SdhE is a small bacterial protein that helps attach the FAD cofactor to succinate dehydrogenase. The target here was the SdhE from Phyllobacteriaceae, and the site was a mostly helical surface around its C-terminal helix. The binder was a 123-residue nanobody, numbered sequentially along its chain rather than by an antibody scheme. Every structure and outcome below is a computer prediction, untested by experiment.

Target sequence: MQDNRATPMDDTNRRKQLIYRANHRGIKEMDIILGGFAERHVMGLDAESLDRFEAIMAEADRDLLSWFTGELPLPGHIDGPLFEAILADTLAARG

Starting nanobody: QVQLVESGGGLVQAGGSLRLSCAASGASISKINFTWFRQAPGKEREFVAAVLPGGVSTTYLPSVKGRFTISRDNAKNTVYLQMSSLKPEDTAVYYCGGLKIASSGFGGGFDYWGQGTQVTVSS

The two are predicted to dock like this:
């Protein structure tokens, strides 16, 4: 019965879990950045964007913060467009 | 005390260009995230573009991406917004805001704001 596609309930639970994970980081700034973005957008992301968001969340908080602050350049394996959208969302919410 | 002063606004025809400047005084901007916002009459303030302290990482409102370019010159303590292919919809007061990275986001806004500069794009 199952193909490679998650059921609607599994998808909803995954999104809720991602929001929870985004809000429970090891650094307060990462809660603000990732948690805020997730609360506003994760329920509306398409499947590809959701996978890309999960990949960003899998990075270490120290590394993520260094990229979001501009201390270090964004490495090539990170989805540039999504990273920029998360940054824009964060700054928009603080303005 | 850091002060921000925007300049470069004015009246321009659709399709035209303007370069906005946000000059900072009172401290080095090397550790500050700078963001341009705009507010049209009767609308909420809208994020336009941001540049991180390193000057390489930028992000844009989708409707201005490809038309606007944000940059910074830390030696001159100045942030720029180059606006091209201007449309009447870009008409607004443009504000420069500065945010220290360590600042909390809990209900707080940006740490520093300028007074704004008017951009009017006629059709």

In the starting model, the nanobody used its framework as well as its three binding loops, the CDRs. From the framework, F47 lay against the target's A88, L91 and A92, F37 and R45 met the target's terminal G95, and K65 formed a salt bridge with target E84. The loops covered more of the same helix and reached across to target T69 and G70. Each mutant was compared with its parent, the best design up to that point.

The series began with F to I at position 110, in CDR3. For this mutant, the predicted strength of binding shrank. The parent's F110 rested against target R94 and G95, whereas the isoleucine version could not be placed reliably on the target. Both side chains are hydrophobic, so the difference may lie in the reach and flat face of the ring, which suit the long side chain of an arginine. F110 stayed.

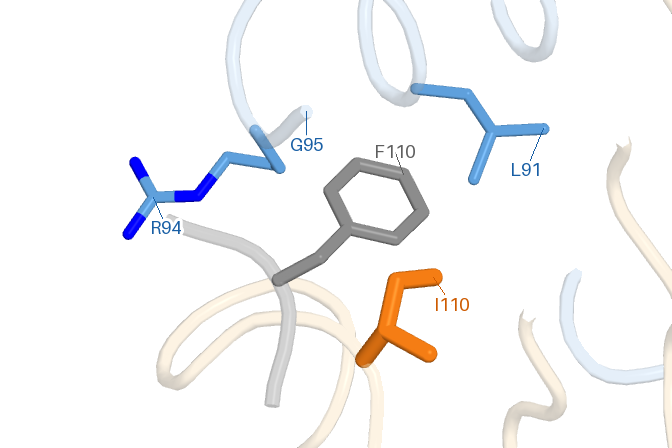
F to I at position 110, with the old side chain in gray, the new one in orange and target L91, R94 and G95 in blue. In every panel, a dashed line is a polar contact in that particular model; the text counts only contacts that most of the models share.

The mutant with T to F at position 59, in CDR2, lost predicted affinity. T59 had done two jobs, hydrogen bonding to the backbone of target E84 and fitting against E84, L87 and A88. With phenylalanine, the binding geometry became uncertain. That side chain has no hydroxyl to offer, and it was probably too bulky for a spot so close to the helix. The parent kept its threonine.

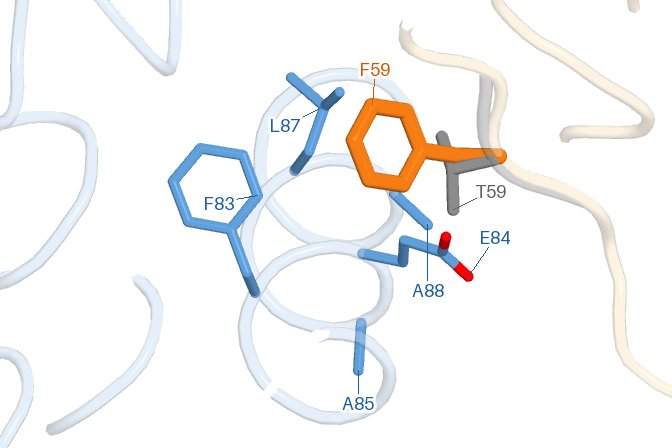
T to F at position 59, beside target F83, E84, A85, L87 and A88.

With I to R at position 101, in CDR3, the target was expected to be held more weakly. I101 had leaned on target T69, and no dependable arrangement emerged for the mutant. A compact hydrophobic group can sit comfortably against a threonine's methyl, while a long, charged arginine may have found nothing to repay its loss of water. The mutation was dropped.

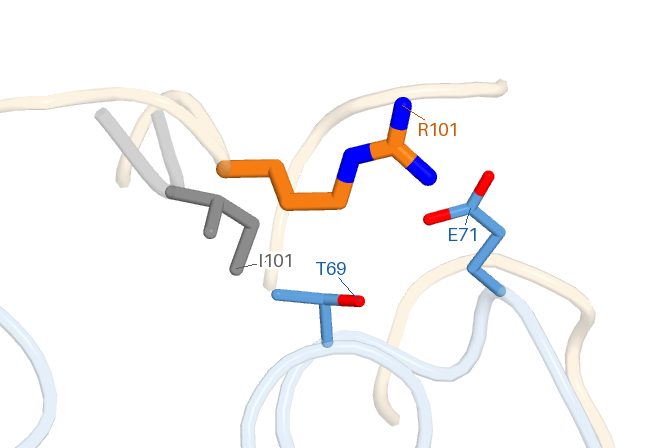
I to R at position 101, with target T69 and E71.

Further along CDR3 came S to T at position 104. Put simply, the modelled nanobody stuck to the target about as well as before. S104 had no consistent partner, and the threonine, larger by one methyl group, touched target E29. That added contact apparently counted for little, and the parent was retained.

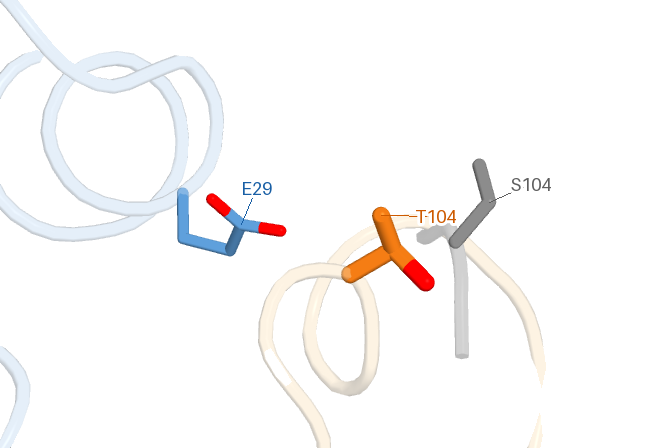
S to T at position 104, near target E29.

When F to Q was tried at position 110, binding was predicted to be poorer. In place of the ring's contacts with target R94 and G95, there was no well-defined complex. Glutamine can form hydrogen bonds, but it lacks a broad nonpolar face. Since both an aliphatic and a polar replacement had fallen short, the aromatic ring itself seemed to matter, and it remained.

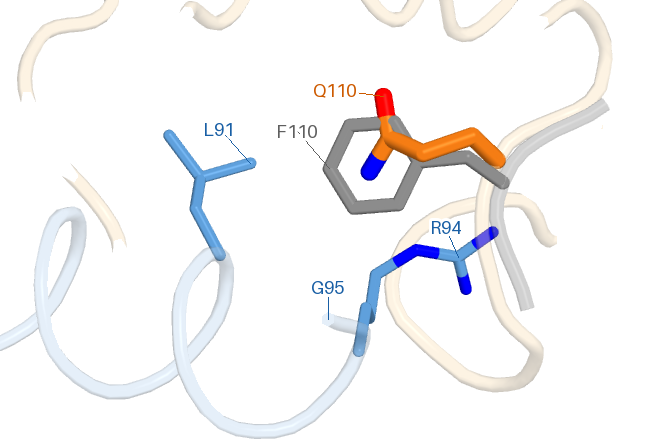
F to Q at position 110, with target L91, R94 and G95.

For L to K at position 99, near the base of CDR3, the computed strength of binding shrank sharply. L99 had lain against target R94, while the mutant had no clear position on the target. A lysine here would put one positive charge beside another and take away a hydrophobic surface, either of which could explain the large loss. Leucine was kept.

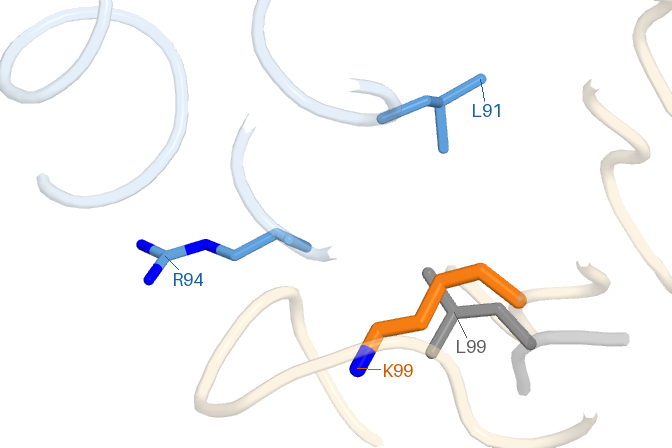
L to K at position 99, alongside target L91 and R94.

The mutant with A to N at position 102, also in CDR3, roughly kept its predicted affinity. Neither side chain made lasting contact with the target. Elsewhere, the hydrogen bond from nanobody R45 to the backbone of target G95 disappeared at no evident cost, suggesting that it was dispensable. The mutation was not carried forward.

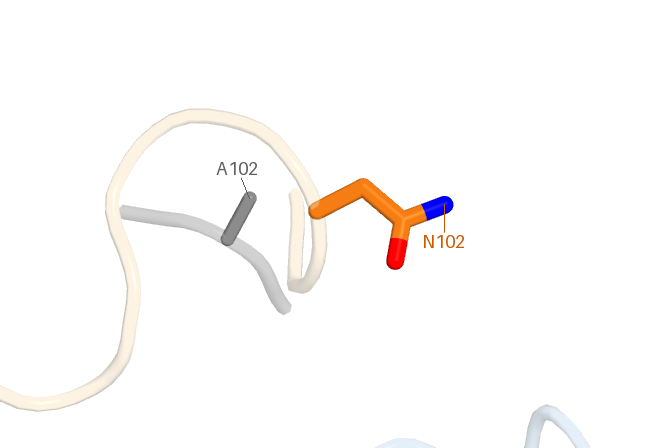
A to N at position 102, with no target residue close enough to show.

After L to V at position 52, in CDR2, the predicted hold on the target was weaker. L52 had spanned two parts of the target, touching T69 and G70 on one side and L87 on the other. The valine mutant could not be positioned with confidence. Valine is hydrophobic too, but it is one carbon shorter and may have been unable to bridge the gap. The parent stood.

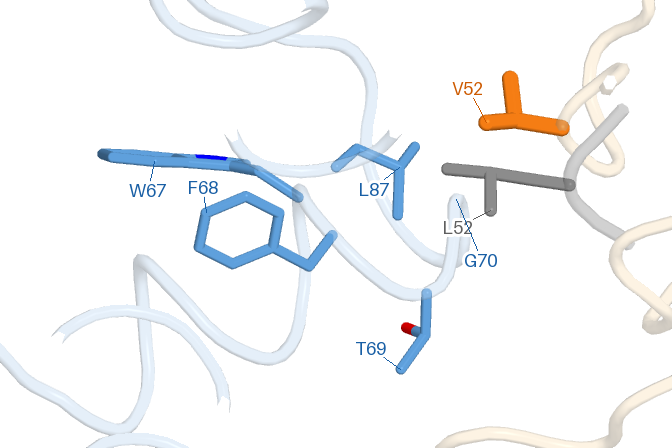
L to V at position 52, among target W67, F68, T69, G70 and L87.

In simple terms, G to R at position 105 left the nanobody sticking much as before in the prediction. This CDR3 glycine had only grazed target R94, and the arginine formed a backbone hydrogen bond with it. A bond of that kind makes no direct use of the new charged group, which may be why so large a change did so little. Glycine remained.

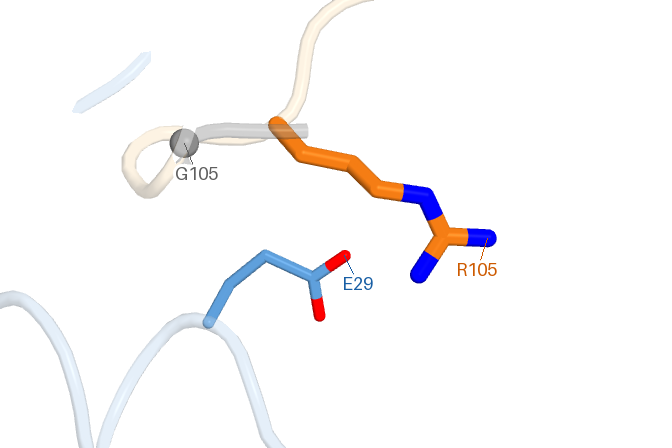
G to R at position 105, with target E29.

With T to F at position 35, in CDR1, binding was expected to be far poorer. T35 had just brushed target L91, and the mutant gave no trustworthy picture of the complex. A light contact does not always mean there is room to spare. The ring probably crowded either target L91 or the nanobody side chains around it, and the mutation was discarded.

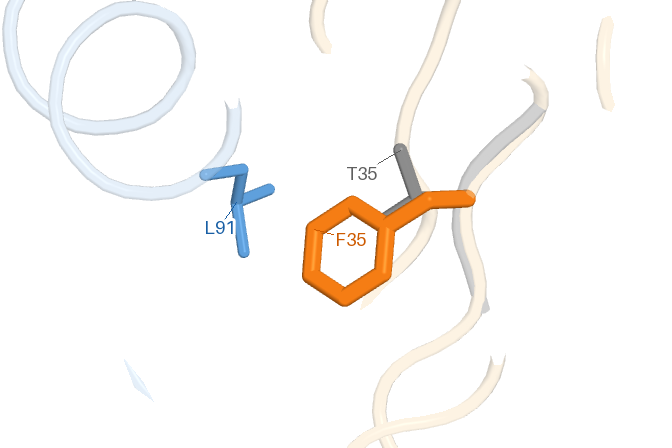
T to F at position 35, next to target L91.

For L to T at position 52, the modelled strength of binding fell. As with valine, the leucine's contacts with target T69, G70 and L87 gave way to an uncertain arrangement. Threonine has nearly the shape of valine but is more polar, so their shared result pointed to length and shape as the likely problem. L52 was kept again.

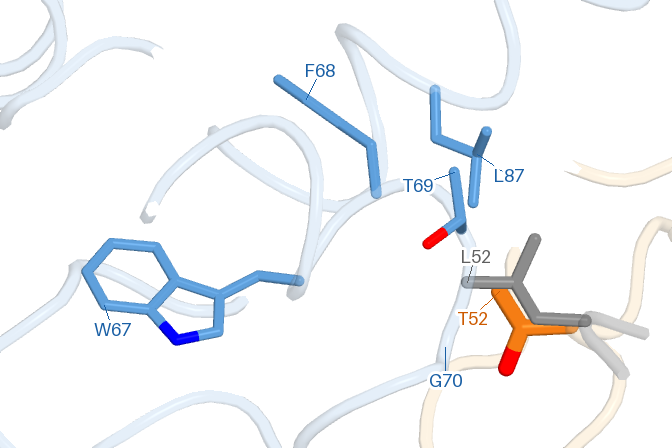
L to T at position 52, with target W67, F68, T69, G70 and L87.

The mutant with F to M at position 34, in CDR1, gained predicted affinity and became the new parent. Neither residue had a steady contact with the target, but two contacts appeared elsewhere: nanobody F110 reached target L91, and framework W113 met target G95. Position 34 usually points into a nanobody's core, so the more flexible methionine may have let the binding surface settle differently. Any such effect would have been indirect.

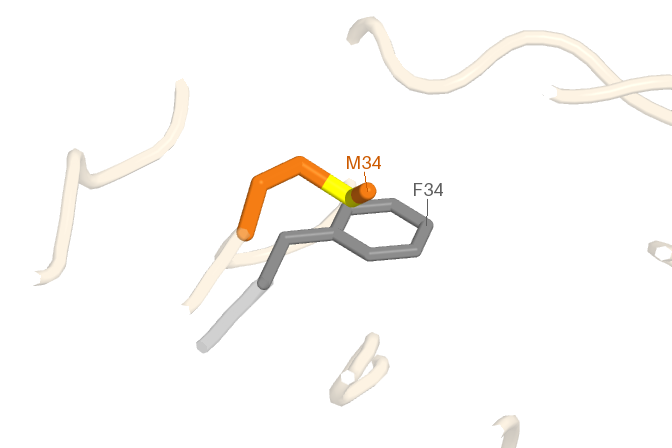
F to M at position 34, with no target residue near enough to appear.

With S to T at position 57, in CDR2, added to that parent, the target was predicted to be held more tightly. S57 had made no regular contact, whereas T57 lightly touched target F83 and L87. The extra methyl group suits these hydrophobic neighbours and may also have steadied the loop, though such faint contacts do not fully explain the gain. The parent now carried M34 and T57.

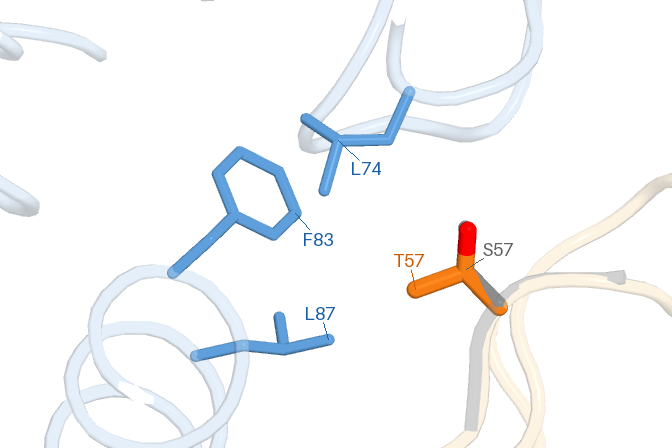
S to T at position 57, near target L74, F83 and L87.

Next came N to I at position 33, in CDR1. Put simply, it made the modelled nanobody stick more tightly. Both residues lay against target L91, but isoleucine offered that leucine a hydrocarbon surface in place of a polar amide, plausibly a better match. Nanobody F37 also gained a contact with target A92, and nanobody F106 one with target T69, while a backbone hydrogen bond from nanobody G108 to target R94 was lost. I33 joined M34 and T57 in the parent.

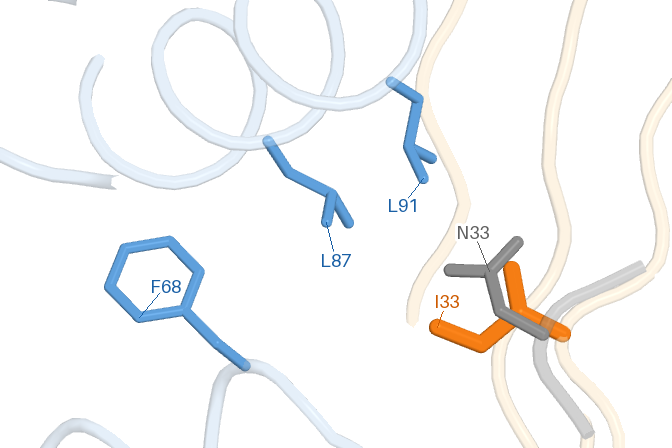
N to I at position 33, with target F68, L87 and L91.

When I to Y was made at position 33, predicted binding was far poorer. The tyrosine still touched target L91, and it added contact with T69 and hydrogen bonds to the target backbone at F68 and T69. However, nanobody F106 lost its contacts with those same two residues, along with its backbone hydrogen bond to target E29. The larger side chain seems to have displaced F106, costing more than the new bonds returned. Isoleucine stayed.

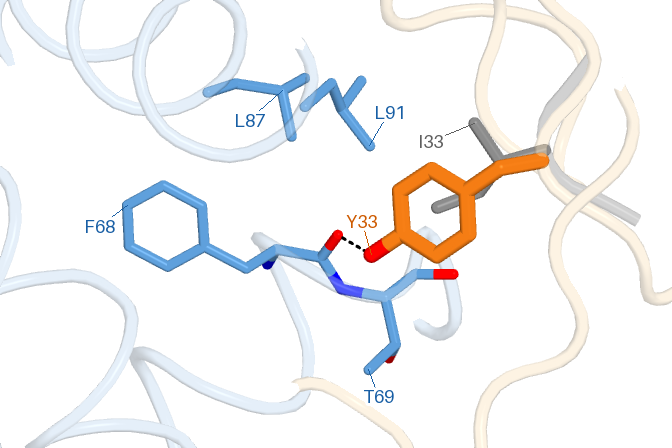
I to Y at position 33, with target F68, T69, L87 and L91.

For G to R at position 105, this time in the updated parent, the computed strength of binding persisted at about the same level. Glycine and arginine each only skimmed target E29, and no salt bridge formed despite the opposite charges of arginine and glutamate. Nanobody F106 lost its contact with target F68 without a clear penalty. The parent was left as it was.

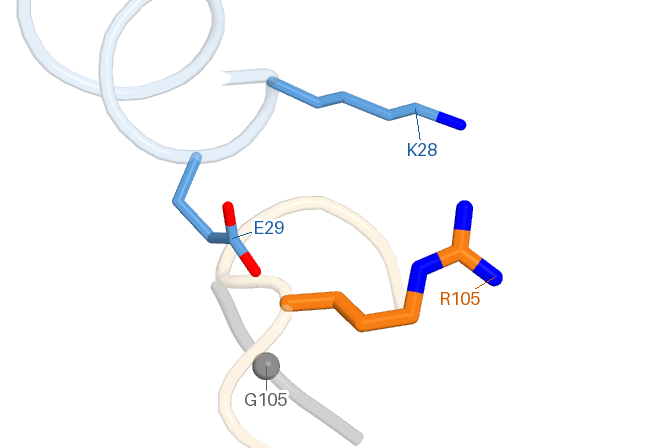
G to R at position 105, beside target K28 and E29.

The best design overall therefore carried three mutations: N to I at position 33, F to M at position 34 and S to T at position 57. It was predicted to bind far better than the starting nanobody, and its interface was modelled with confidence.

Final nanobody: QVQLVESGGGLVQAGGSLRLSCAASGASISKIIMTWFRQAPGKEREFVAAVLPGGVTTTYLPSVKGRFTISRDNAKNTVYLQMSSLKPEDTAVYYCGGLKIASSGFGGGFDYWGQGTQVTVSS

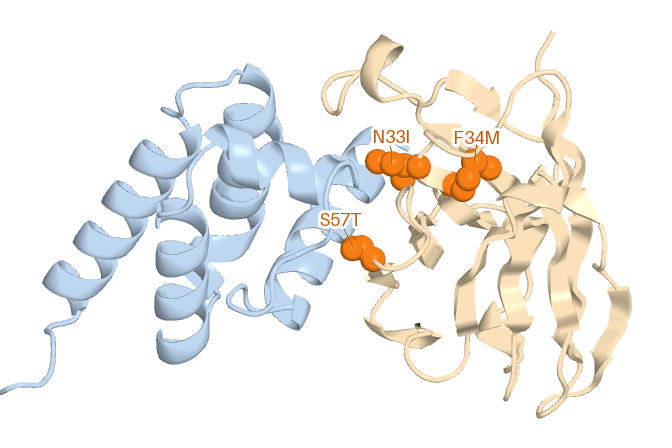
The whole final complex, with the target in pale blue, the nanobody in pale orange and the side chains that differ from the start as orange spheres.

Taken together, the predictions favored a binder that surrounded the target's L91 with hydrophobic side chains, here I33, F47, F106 and F110. Nanobody F106 also touched the target's own I33, F68, T69 and T90, and made backbone hydrogen bonds with target E29 and R94. At the end of the helix, nanobody G107 added a backbone hydrogen bond to target R94, while the rings of nanobody F37, F110 and W113 covered target G95. Further back, target E84 was held by a hydrogen bond from the small T59 and a salt bridge from K65.

Among the nanobody positions tested, the predictions preferred isoleucine at 33 and 101, leucine at 52 and 99, phenylalanine at 110 and threonine at 35, 57 and 59, with methionine behind the interface at 34. The changes tried at 102, 104 and 105 made little difference. What they disfavored was an aromatic ring at 33, 35 or 59, a positive charge at 99 or 101, a shorter side chain at 52 and the loss of the ring at 110.